Side-chain requirements for a nanobody against dephospho-CoA kinase

This site on the GTP-dependent dephospho-CoA kinase of a Candidatus Bathyarchaeota archaeon posed a problem of mixed chemistry: a binder had to accommodate clustered carboxylates, basic side chains and hydrophobic patches at once. All structures and binding effects were predicted by computation, and none was measured experimentally.

Target sequence: MKIRRLTPTSRKKLQKPWGILIRGSPEQILEEFRKMVKEEKPSKIISVGDKVSQFLAAHGFPVHMFIVDGKVMRKPVVLSALSADEVLRVENPAGVITEQAFNTVMRAASRNRRIKIFVEGEEDLLAVPAALGAPEGAFLVYGQPGEGMVVVKVTAELKRLAREIYEEMEEVSKS

Starting nanobody: DVQLVESGGGLVQPGGSLRLSCAASESNYLNSRMAWYRQGPGEQRELVAVIKVLGGTDYADSVKGRFTISRDNAKNMVYLLMSNLRPEDTAVYYCNRYGDAPWGQGTQVTVSS

Backbone model:
């Protein structure tokens, strides 16, 4: 299985701000996010992470794709409340993006179905293929309610950054 | 074997503050989620704080609002800022990748009045 691993260069690019950080109580974050959705009218909402996914779903936002690993603070969480038309499963070890996970997420992000991607491993870096596959004008959301939630508007510039990050990552054969 | 060295522990009075540091020997170690754990006298190891690759954080309920995890990828460092310390925070604190089992030696934090 082909994988790509972060290098110092790609990791540095990944640490740049991708979007707007919303801070505050869960109630304040909810209010600000509702305002952004009303004003920007995103074509899709994609969430990366279990807590943010549950937060958006619980407050009635129409999330088109959840990317989750089923655990919060190493404890299992019940994901059945995250409604989706289709559930896809990928393997993505920490610190890498597998070719299978990349292709699955990228293809899923462009579809007109509600999809839950269950990740065996860590889902964080799958924000990269999600940004590449999502239509311009979509929102990509990650982080944690109450600790800081990042809202990223998918633009041509974001897609160029996401591609640069992915291409800079080191390709390694599975051993 | 990636080397992680915890430091910054010590004796502090209730209500005090400490900043713990975790130095990673290899830059690639920080490609993953990083975490702080603790183990008090006679207790099981507890996951205290997590910081994700993209900067998102999460905390155990017992420390939420009092502890802050952070990372400096350029320096290969992870930090835990602890404030408003309580006697029940007394423990050996360990840094590791999220989900990894092996511990380093840790750094002792003792909160005593």
């Amino acid at each position: 299985m082909k994988i790509r691993r972060l290098t110092p260069t790609s990791r540095k690019k990944l640490q740049k701000p991708w979007g707007i950080l919303i801070r505050g109580s869960p109630e304040q974050i909810l209010e600000e996010f509702r305002k952004m959705v009303k004003e920007e009218k995103p074509s899709k909402i994609i969430s990366v992470g279990d807590k943010v996914s549950q937060f958006l779903a619980a407050h009635g936002f129409p999330v088109h794709m959840f990317i989750v690993d089923g655990k919060v603070m190493r404890k299992p969480v019940v994901l059945s409340a995250l409604s989706a038309d289709e559930v896809l499963r990928v393997e993505n070890p920490a610190g890498v993006i597998t070719e299978q996970a990349f292709n699955t997420v990228m293809r899923a992000a462009s579809r007109n179905r509600r999809i839950k991607i269950f990740v065996e491993g860590e889902e964080d870096l799958l924000a990269v293929p999600a940004a590449l596959g999502a239509p311009e004008g979509a929102f990509l959301v990650y982080g944690q309610p109450g600790e800081g939630m990042v809202v990223v508007k998918v633009t041509a510039e974001l897609k160029r950054l996401a591609r640069e990050i992915y291409e800079e990552m080191e390709e390694v054969s599975k051993s | 074997d990636v080397q992680l060295v915890e430091s910054g522990g010590g004796l502090v009075q209730p209500g005090g503050s400490l900043r713990l540091s975790c130095a990673a020997s290899e830059s690639n170690y920080l490609n993953s989620r990083m975490a702080w754990y603790r183990q008090g006298p006679g207790e099981q190891r507890e996951l205290v704080a997590v910081i994700k690759v993209l900067g998102g954080t999460d905390y155990a309920d017992s420390v939420k609002g009092r502890f802050t995890i952070s990372r400096d990828n350029a320096k290969n460092m992870v930090y835990l800022l602890m404030s408003n310390l309580r006697p029940e925070d007394t423990a050996v604190y360990y840094c590791n990748r999220y989900g990894d089992a092996p511990w380093g030696q840790g750094t002792q934090v003792t909160v005593s009045s």

Numbering ran sequentially along each chain, and residues belong to the binder unless labelled as the target's. Each mutant was compared with the template, the best design up to that point.

(1) Tyrosine in place of Arg33 (CDR1) and serine in place of Thr57 (CDR2) were checked in silico and looked like an improvement. Arg33 had formed salt bridges with target Asp69, Glu123 and Asp124. Tyr33 instead packed and hydrogen-bonded along target Glu122 to Asp124, while Leu54 gained contact with target Asp124, which may have compensated. Position 57 stayed peripheral. Both replacements were carried forward.

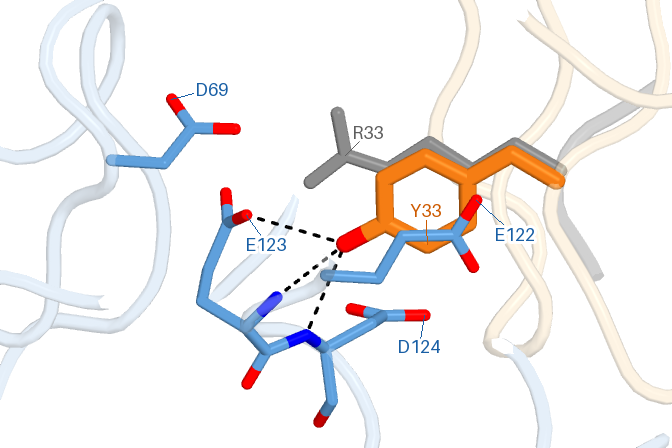
Tyrosine (orange) in place of Arg33 (gray), with target Asp69, Glu122, Glu123 and Asp124 (blue). Each close-up shows one of several predicted models, with close polar atoms joined by dashes; the text follows the consensus of the predictions, so the two can differ.

(2) Arginine in place of Ser27 and phenylalanine in place of Tyr33 (CDR1), with valine in place of Leu54 and arginine in place of Tyr59 (CDR2), were expected to weaken binding greatly. No reliable pose emerged. Possible causes included losing the Tyr33 hydroxyl among the target's acids and shortening Leu54, which had rested against target Leu14 and Tyr142.

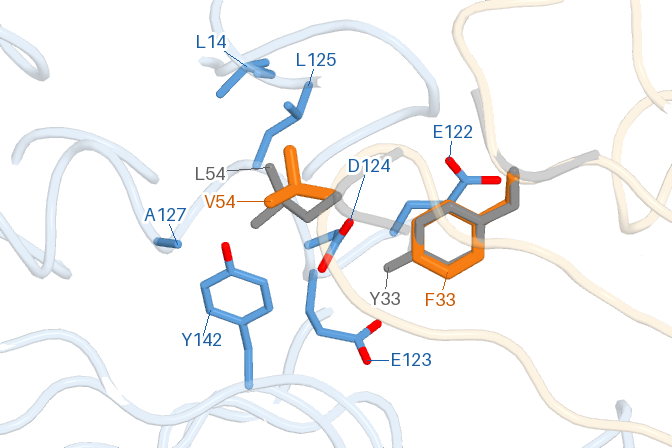
Phenylalanine in place of Tyr33 and valine in place of Leu54, overlaid on the earlier pose near target Glu123 and Tyr142.

(3) The predicted effect of arginine in place of Leu30 (CDR1), serine in place of Leu54, and tryptophan in place of both Tyr59 and Tyr98 (CDR3) was strongly detrimental. The complex could not be modelled confidently. Serine presumably surrendered hydrophobic packing, and tryptophan may have fitted poorly where Tyr98 had met target Arg74.

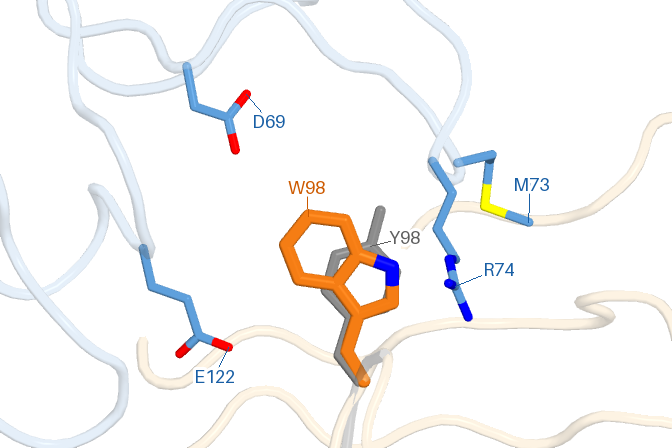
Tryptophan in place of Tyr98, overlaid on the earlier pose near target Met73 and Arg74.

(4) With tryptophan in place of Asn31 (CDR1), asparagine in place of Tyr33 and leucine in place of Asp58 (CDR2), the binder was predicted to engage far less strongly than the template. Its placement was uncertain. Asn31 had hydrogen-bonded to target Leu6 and Arg11, and leucine could not reproduce the Asp58 salt bridge to target Lys51.

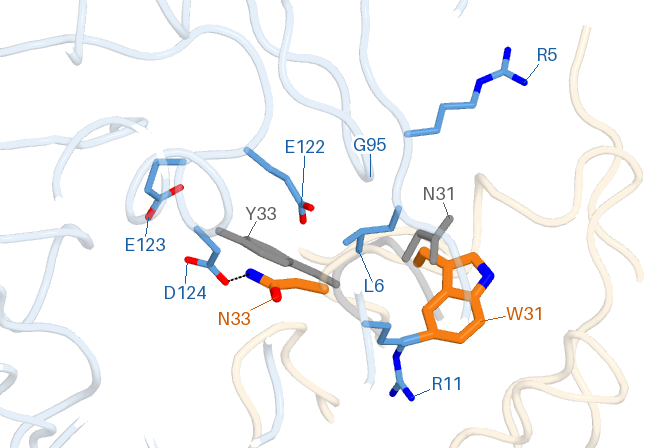
Tryptophan in place of Asn31 and asparagine in place of Tyr33, with target Leu6, Arg11 and Glu123.

(5) What phenylalanine in place of Ser27, tyrosine in place of Asn28 (CDR1), and arginine in place of both Tyr33 and Asp100 (CDR3) did was boost predicted binding. Phe27 kept the backbone hydrogen bond to target Arg11 and added packing against target Thr7, Pro8 and Arg11. Unlike the marginal Asn28, Tyr28 lay against target Arg5 and hydrogen-bonded to target Glu170. Arg33 recovered its salt bridges, whereas Arg100 only grazed target Ala94. The added aromatic surface plausibly helped, although no replacement was isolated. All four entered the template.

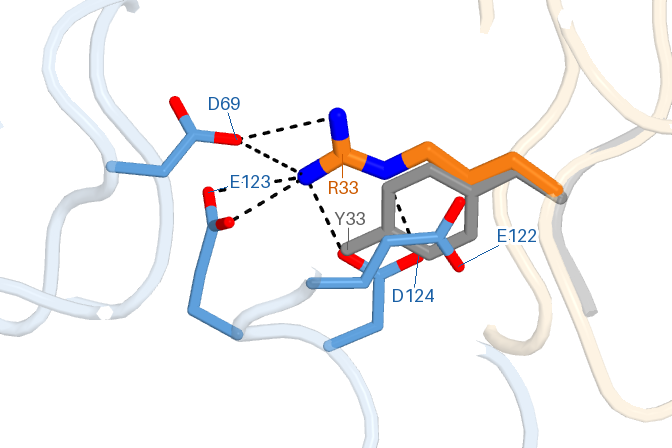
Arginine in place of Tyr33, with target Asp69, Glu123 and Asp124.

(6) With tyrosine in place of Leu54 and glycine in place of Tyr98, the modelled interaction was greatly weakened. No dependable structure resulted. Glycine removed the ring that had covered target Arg74, and tyrosine may have crowded target Leu14 and Tyr142.

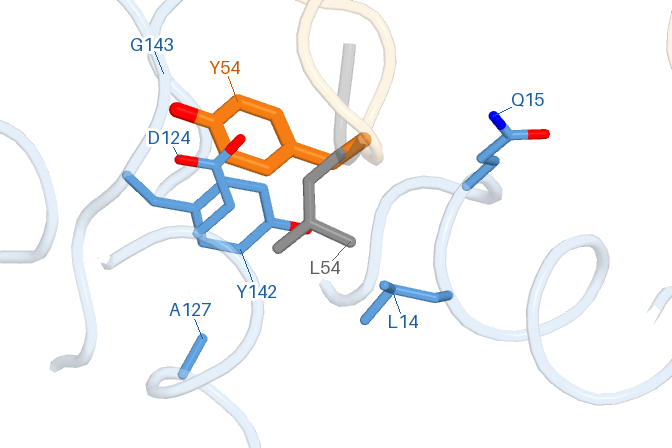
Tyrosine in place of Leu54, with target Leu14 and Tyr142.

(7) Glutamine in place of both Phe27 and Tyr98, with isoleucine in place of Asn31, looked in silico like a large setback. Gln27 retained only packing against target Pro8, Ile31 lost the hydrogen bonds to target Leu6 and Arg11, and Gln98 scarcely reached target Arg74. New bonds from Tyr37 and Arg97 to that arginine apparently could not compensate.

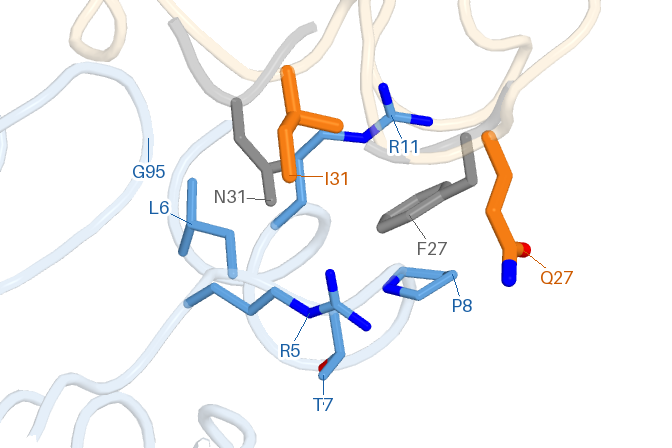
Isoleucine in place of Asn31 and glutamine in place of Phe27, with target Leu6, Pro8 and Arg11.

(8) Phenylalanine in place of Tyr28 and histidine in place of Leu54 were expected to weaken binding severely. The pose was unresolved. Phenylalanine lacked the hydroxyl that had probably bonded to target Glu170, and polar histidine may have suited the patch at target Leu14 poorly.

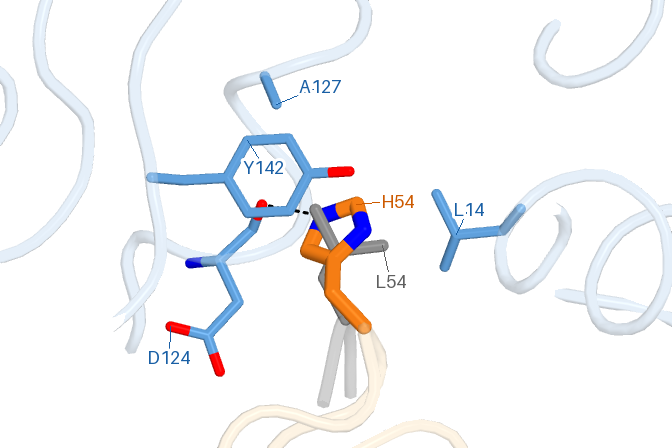
Histidine in place of Leu54, with target Leu14 and Tyr142.

(9) The computed effect of leucine in place of Phe27, glycine in place of Ser57 and threonine in place of Tyr59 was detrimental. Leu27 kept the backbone bond and contact with target Pro8, but no longer packed against target Thr7 or Arg11. Thr59 only brushed target Glu147, where tyrosine had packed, and position 57 remained marginal. The smaller side chains probably buried less surface.

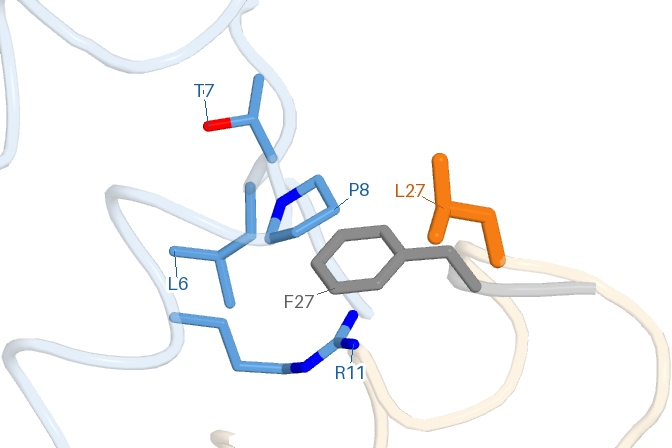
Leucine in place of Phe27, with target Thr7, Pro8 and Arg11.

(10) The mutant with valine in place of Phe27 and isoleucine in place of Ser32 (CDR1) was predicted to engage much less strongly than the template. Ile32 met target Ala94 as serine had, but Val27 kept only faint contact with target Arg11. Neighbouring Tyr28 lost target Arg5 and Glu170, suggesting that the loop had shifted.

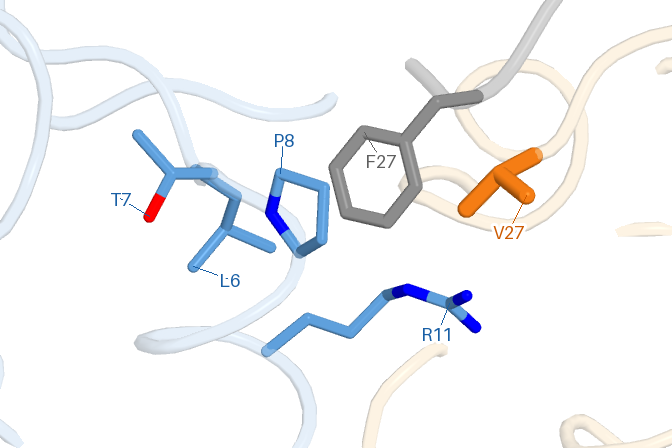
Valine in place of Phe27, with target Pro8 and Arg11.

(11) What threonine in place of Ser57 and glycine in place of Tyr98 did was reduce predicted binding sharply. Thr57 gained hydrogen bonds to target Gln144 and Glu147, whereas Gly98 gave up packing and hydrogen bonds with target Arg74. Loss of the tyrosine seemed the likelier cause, although it was not tested alone.

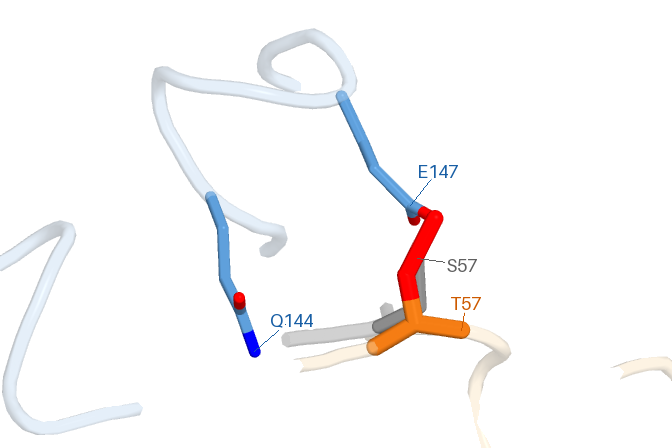
Threonine in place of Ser57, with target Gln144 and Glu147.

(12) With threonine in place of both Asn31 and Tyr98, isoleucine in place of Leu54 and leucine in place of Gly56 (CDR2), the computed interaction was much weakened. Without a trustworthy pose, contacts could not explain this. Branching near the backbone may have disturbed established contacts, or Leu56 may have crowded target Gly143.

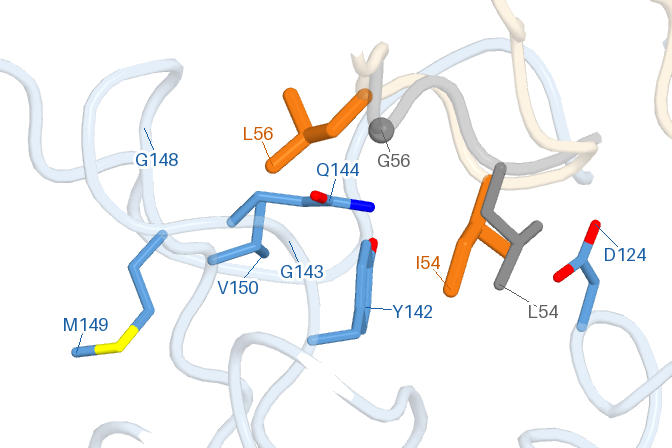
Isoleucine in place of Leu54 and leucine in place of Gly56, with target Tyr142, Gly143 and Gln144.

(13) Tyrosine in place of Asn31 and methionine in place of Asp58 were checked in silico and looked like a major downgrade. The binder found no convincing placement. As in mutant 4, a ring replaced the small amide near target Leu6 and the charge facing target Lys51 disappeared, so either could have been responsible.

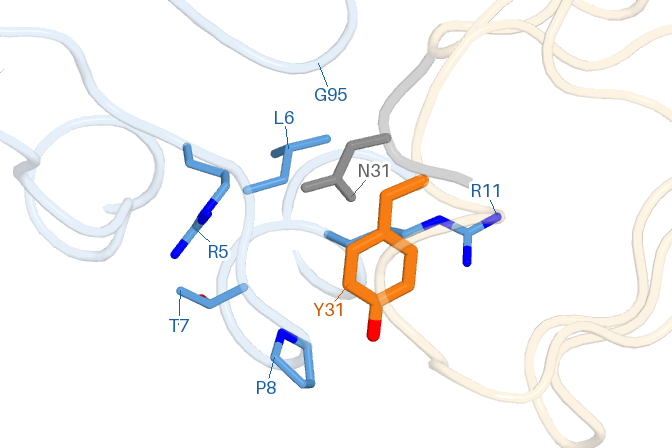
Tyrosine in place of Asn31, with target Leu6, Arg11 and Gly95.

(14) Isoleucine in place of Tyr28, threonine in place of Ser32 and histidine in place of Asp58 were expected to weaken binding greatly. The geometry remained uncertain. Isoleucine offered no side-chain hydrogen bond to target Glu170, and histidine was probably a poor substitute for a carboxylate beside target Lys51.

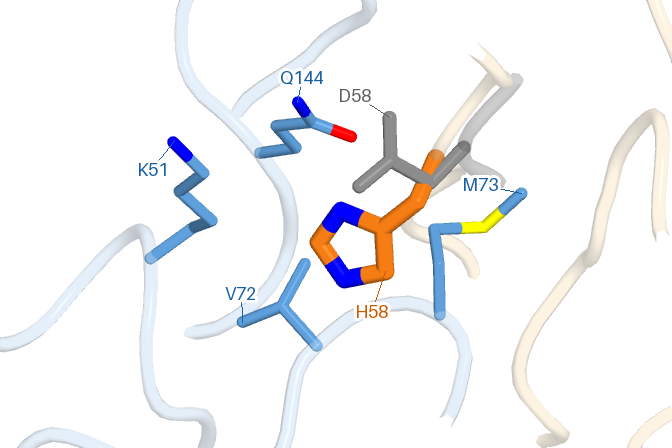
Histidine in place of Asp58, with target Lys51 and Met73.

(15) The predicted effect of glycine in place of Ser32, alanine in place of Gly56 and histidine in place of Tyr59 was favorable. Ala56 settled against target Gly143, which glycine had hardly reached, and His59 exchanged packing for a hydrogen bond with target Glu147. Gly32 loosened contact with target Ala94, and Arg33 lost its salt bridge to target Asp124. However, Val53 and Leu54 gained packing against target Arg11 and Leu125, respectively, suggesting a closer CDR2 fit. All three replacements were retained.

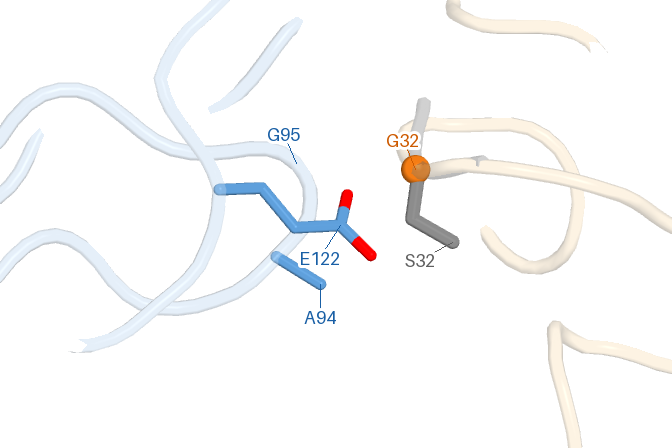
Glycine in place of Ser32, with target Ala94, Gly95 and Glu122.

(16) With arginine in place of Tyr28, glutamine in place of Asn31, threonine in place of Arg33 and phenylalanine in place of Tyr98, the binder was predicted to engage far less strongly than the template. Arg28 made no stable contact, Gln31 lost the hydrogen bonds of the shorter amide, and Thr33 bonded to target Glu122 but formed no salt bridges. Phe98 still lay against target Arg74 but lost the bond to its backbone, presumably for want of a hydroxyl.

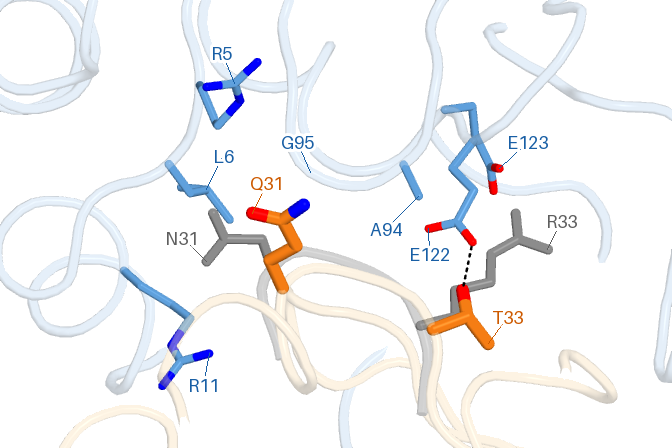
Glutamine in place of Asn31 and threonine in place of Arg33, with target Leu6, Arg11 and Glu122.

(17) What serine in place of Phe27, lysine in place of Arg33, tyrosine in place of His59 and aspartate in place of Tyr98 did was reduce predicted binding. Ser27 kept only its backbone bond, Lys33 paired with target Asp69 but not target Glu123, and Tyr59 reverted to packing. Asp98 hardly contacted target Arg74, suggesting that opposite charge alone could not replace the ring.

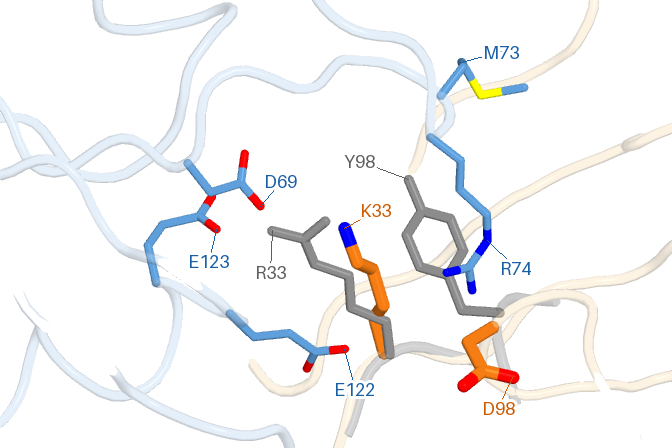
Lysine in place of Arg33 and aspartate in place of Tyr98, with target Asp69, Arg74 and Glu123.

(18) With tryptophan in place of Tyr28, tyrosine in place of both Leu30 and Leu54, and asparagine in place of Arg33, the modelled interaction was severely weakened. No credible pose was obtained. Asparagine removed a positive charge facing the target's acids, and Tyr54 may again have been too bulky.

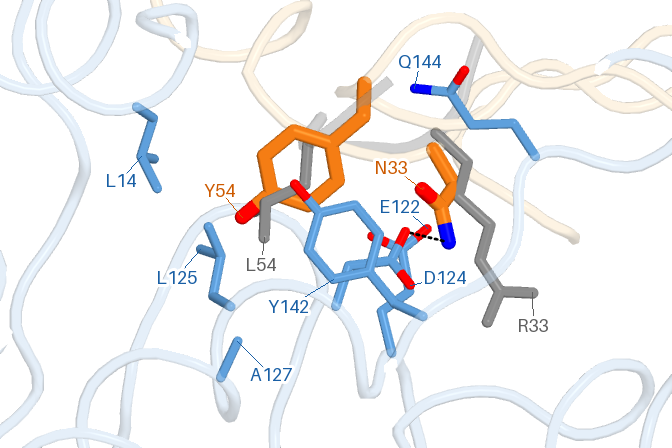
Tyrosine in place of Leu54 and asparagine in place of Arg33, with target Leu14, Glu122 and Tyr142.

The best design was mutant 15, which had a confidently modelled interface and was predicted to bind far better than the starting nanobody. It differed from the start by Phe27, Tyr28, Gly32, Ala56, Ser57, His59 and Arg100.

Final sequence: DVQLVESGGGLVQPGGSLRLSCAASEFYYLNGRMAWYRQGPGEQRELVAVIKVLGASDHADSVKGRFTISRDNAKNMVYLLMSNLRPEDTAVYYCNRYGRAPWGQGTQVTVSS

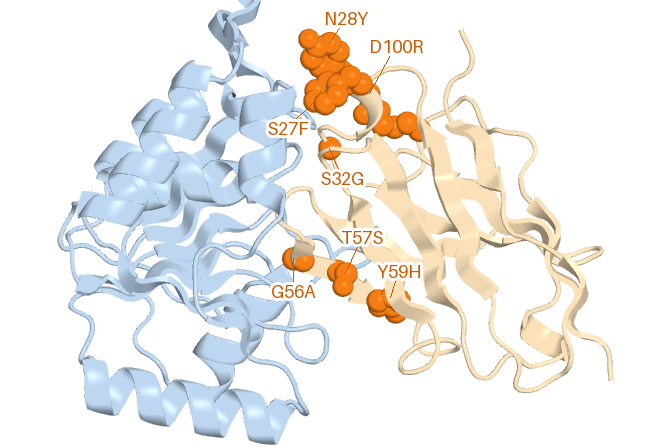
The final complex, with the target pale blue, the binder pale orange and side chains that differ from the start as orange spheres.

In CDR1, the predictions favored phenylalanine at 27 against target Thr7, Pro8 and Arg11, tyrosine at 28 for target Arg5 and Glu170, and a compact asparagine at 31 bonding to target Leu6 and Arg11. Arginine at 33 suited the acidic cluster, although tyrosine was also accommodated. In CDR2, they favored leucine at 54 against target Leu14, Leu125 and Tyr142, a small alanine at 56, aspartate at 58 for target Lys51, and histidine at 59 for target Glu147. In CDR3, tyrosine at 98 supplied both packing and hydrogen bonding to target Arg74.

Because replacements came in groups, these preferences remained inferences. On that basis, the predictions favored avoiding smaller side chains at 27 and 98, bulkier ones at 31, polar, aromatic or beta-branched ones at 54, and loss of the negative charge at 58.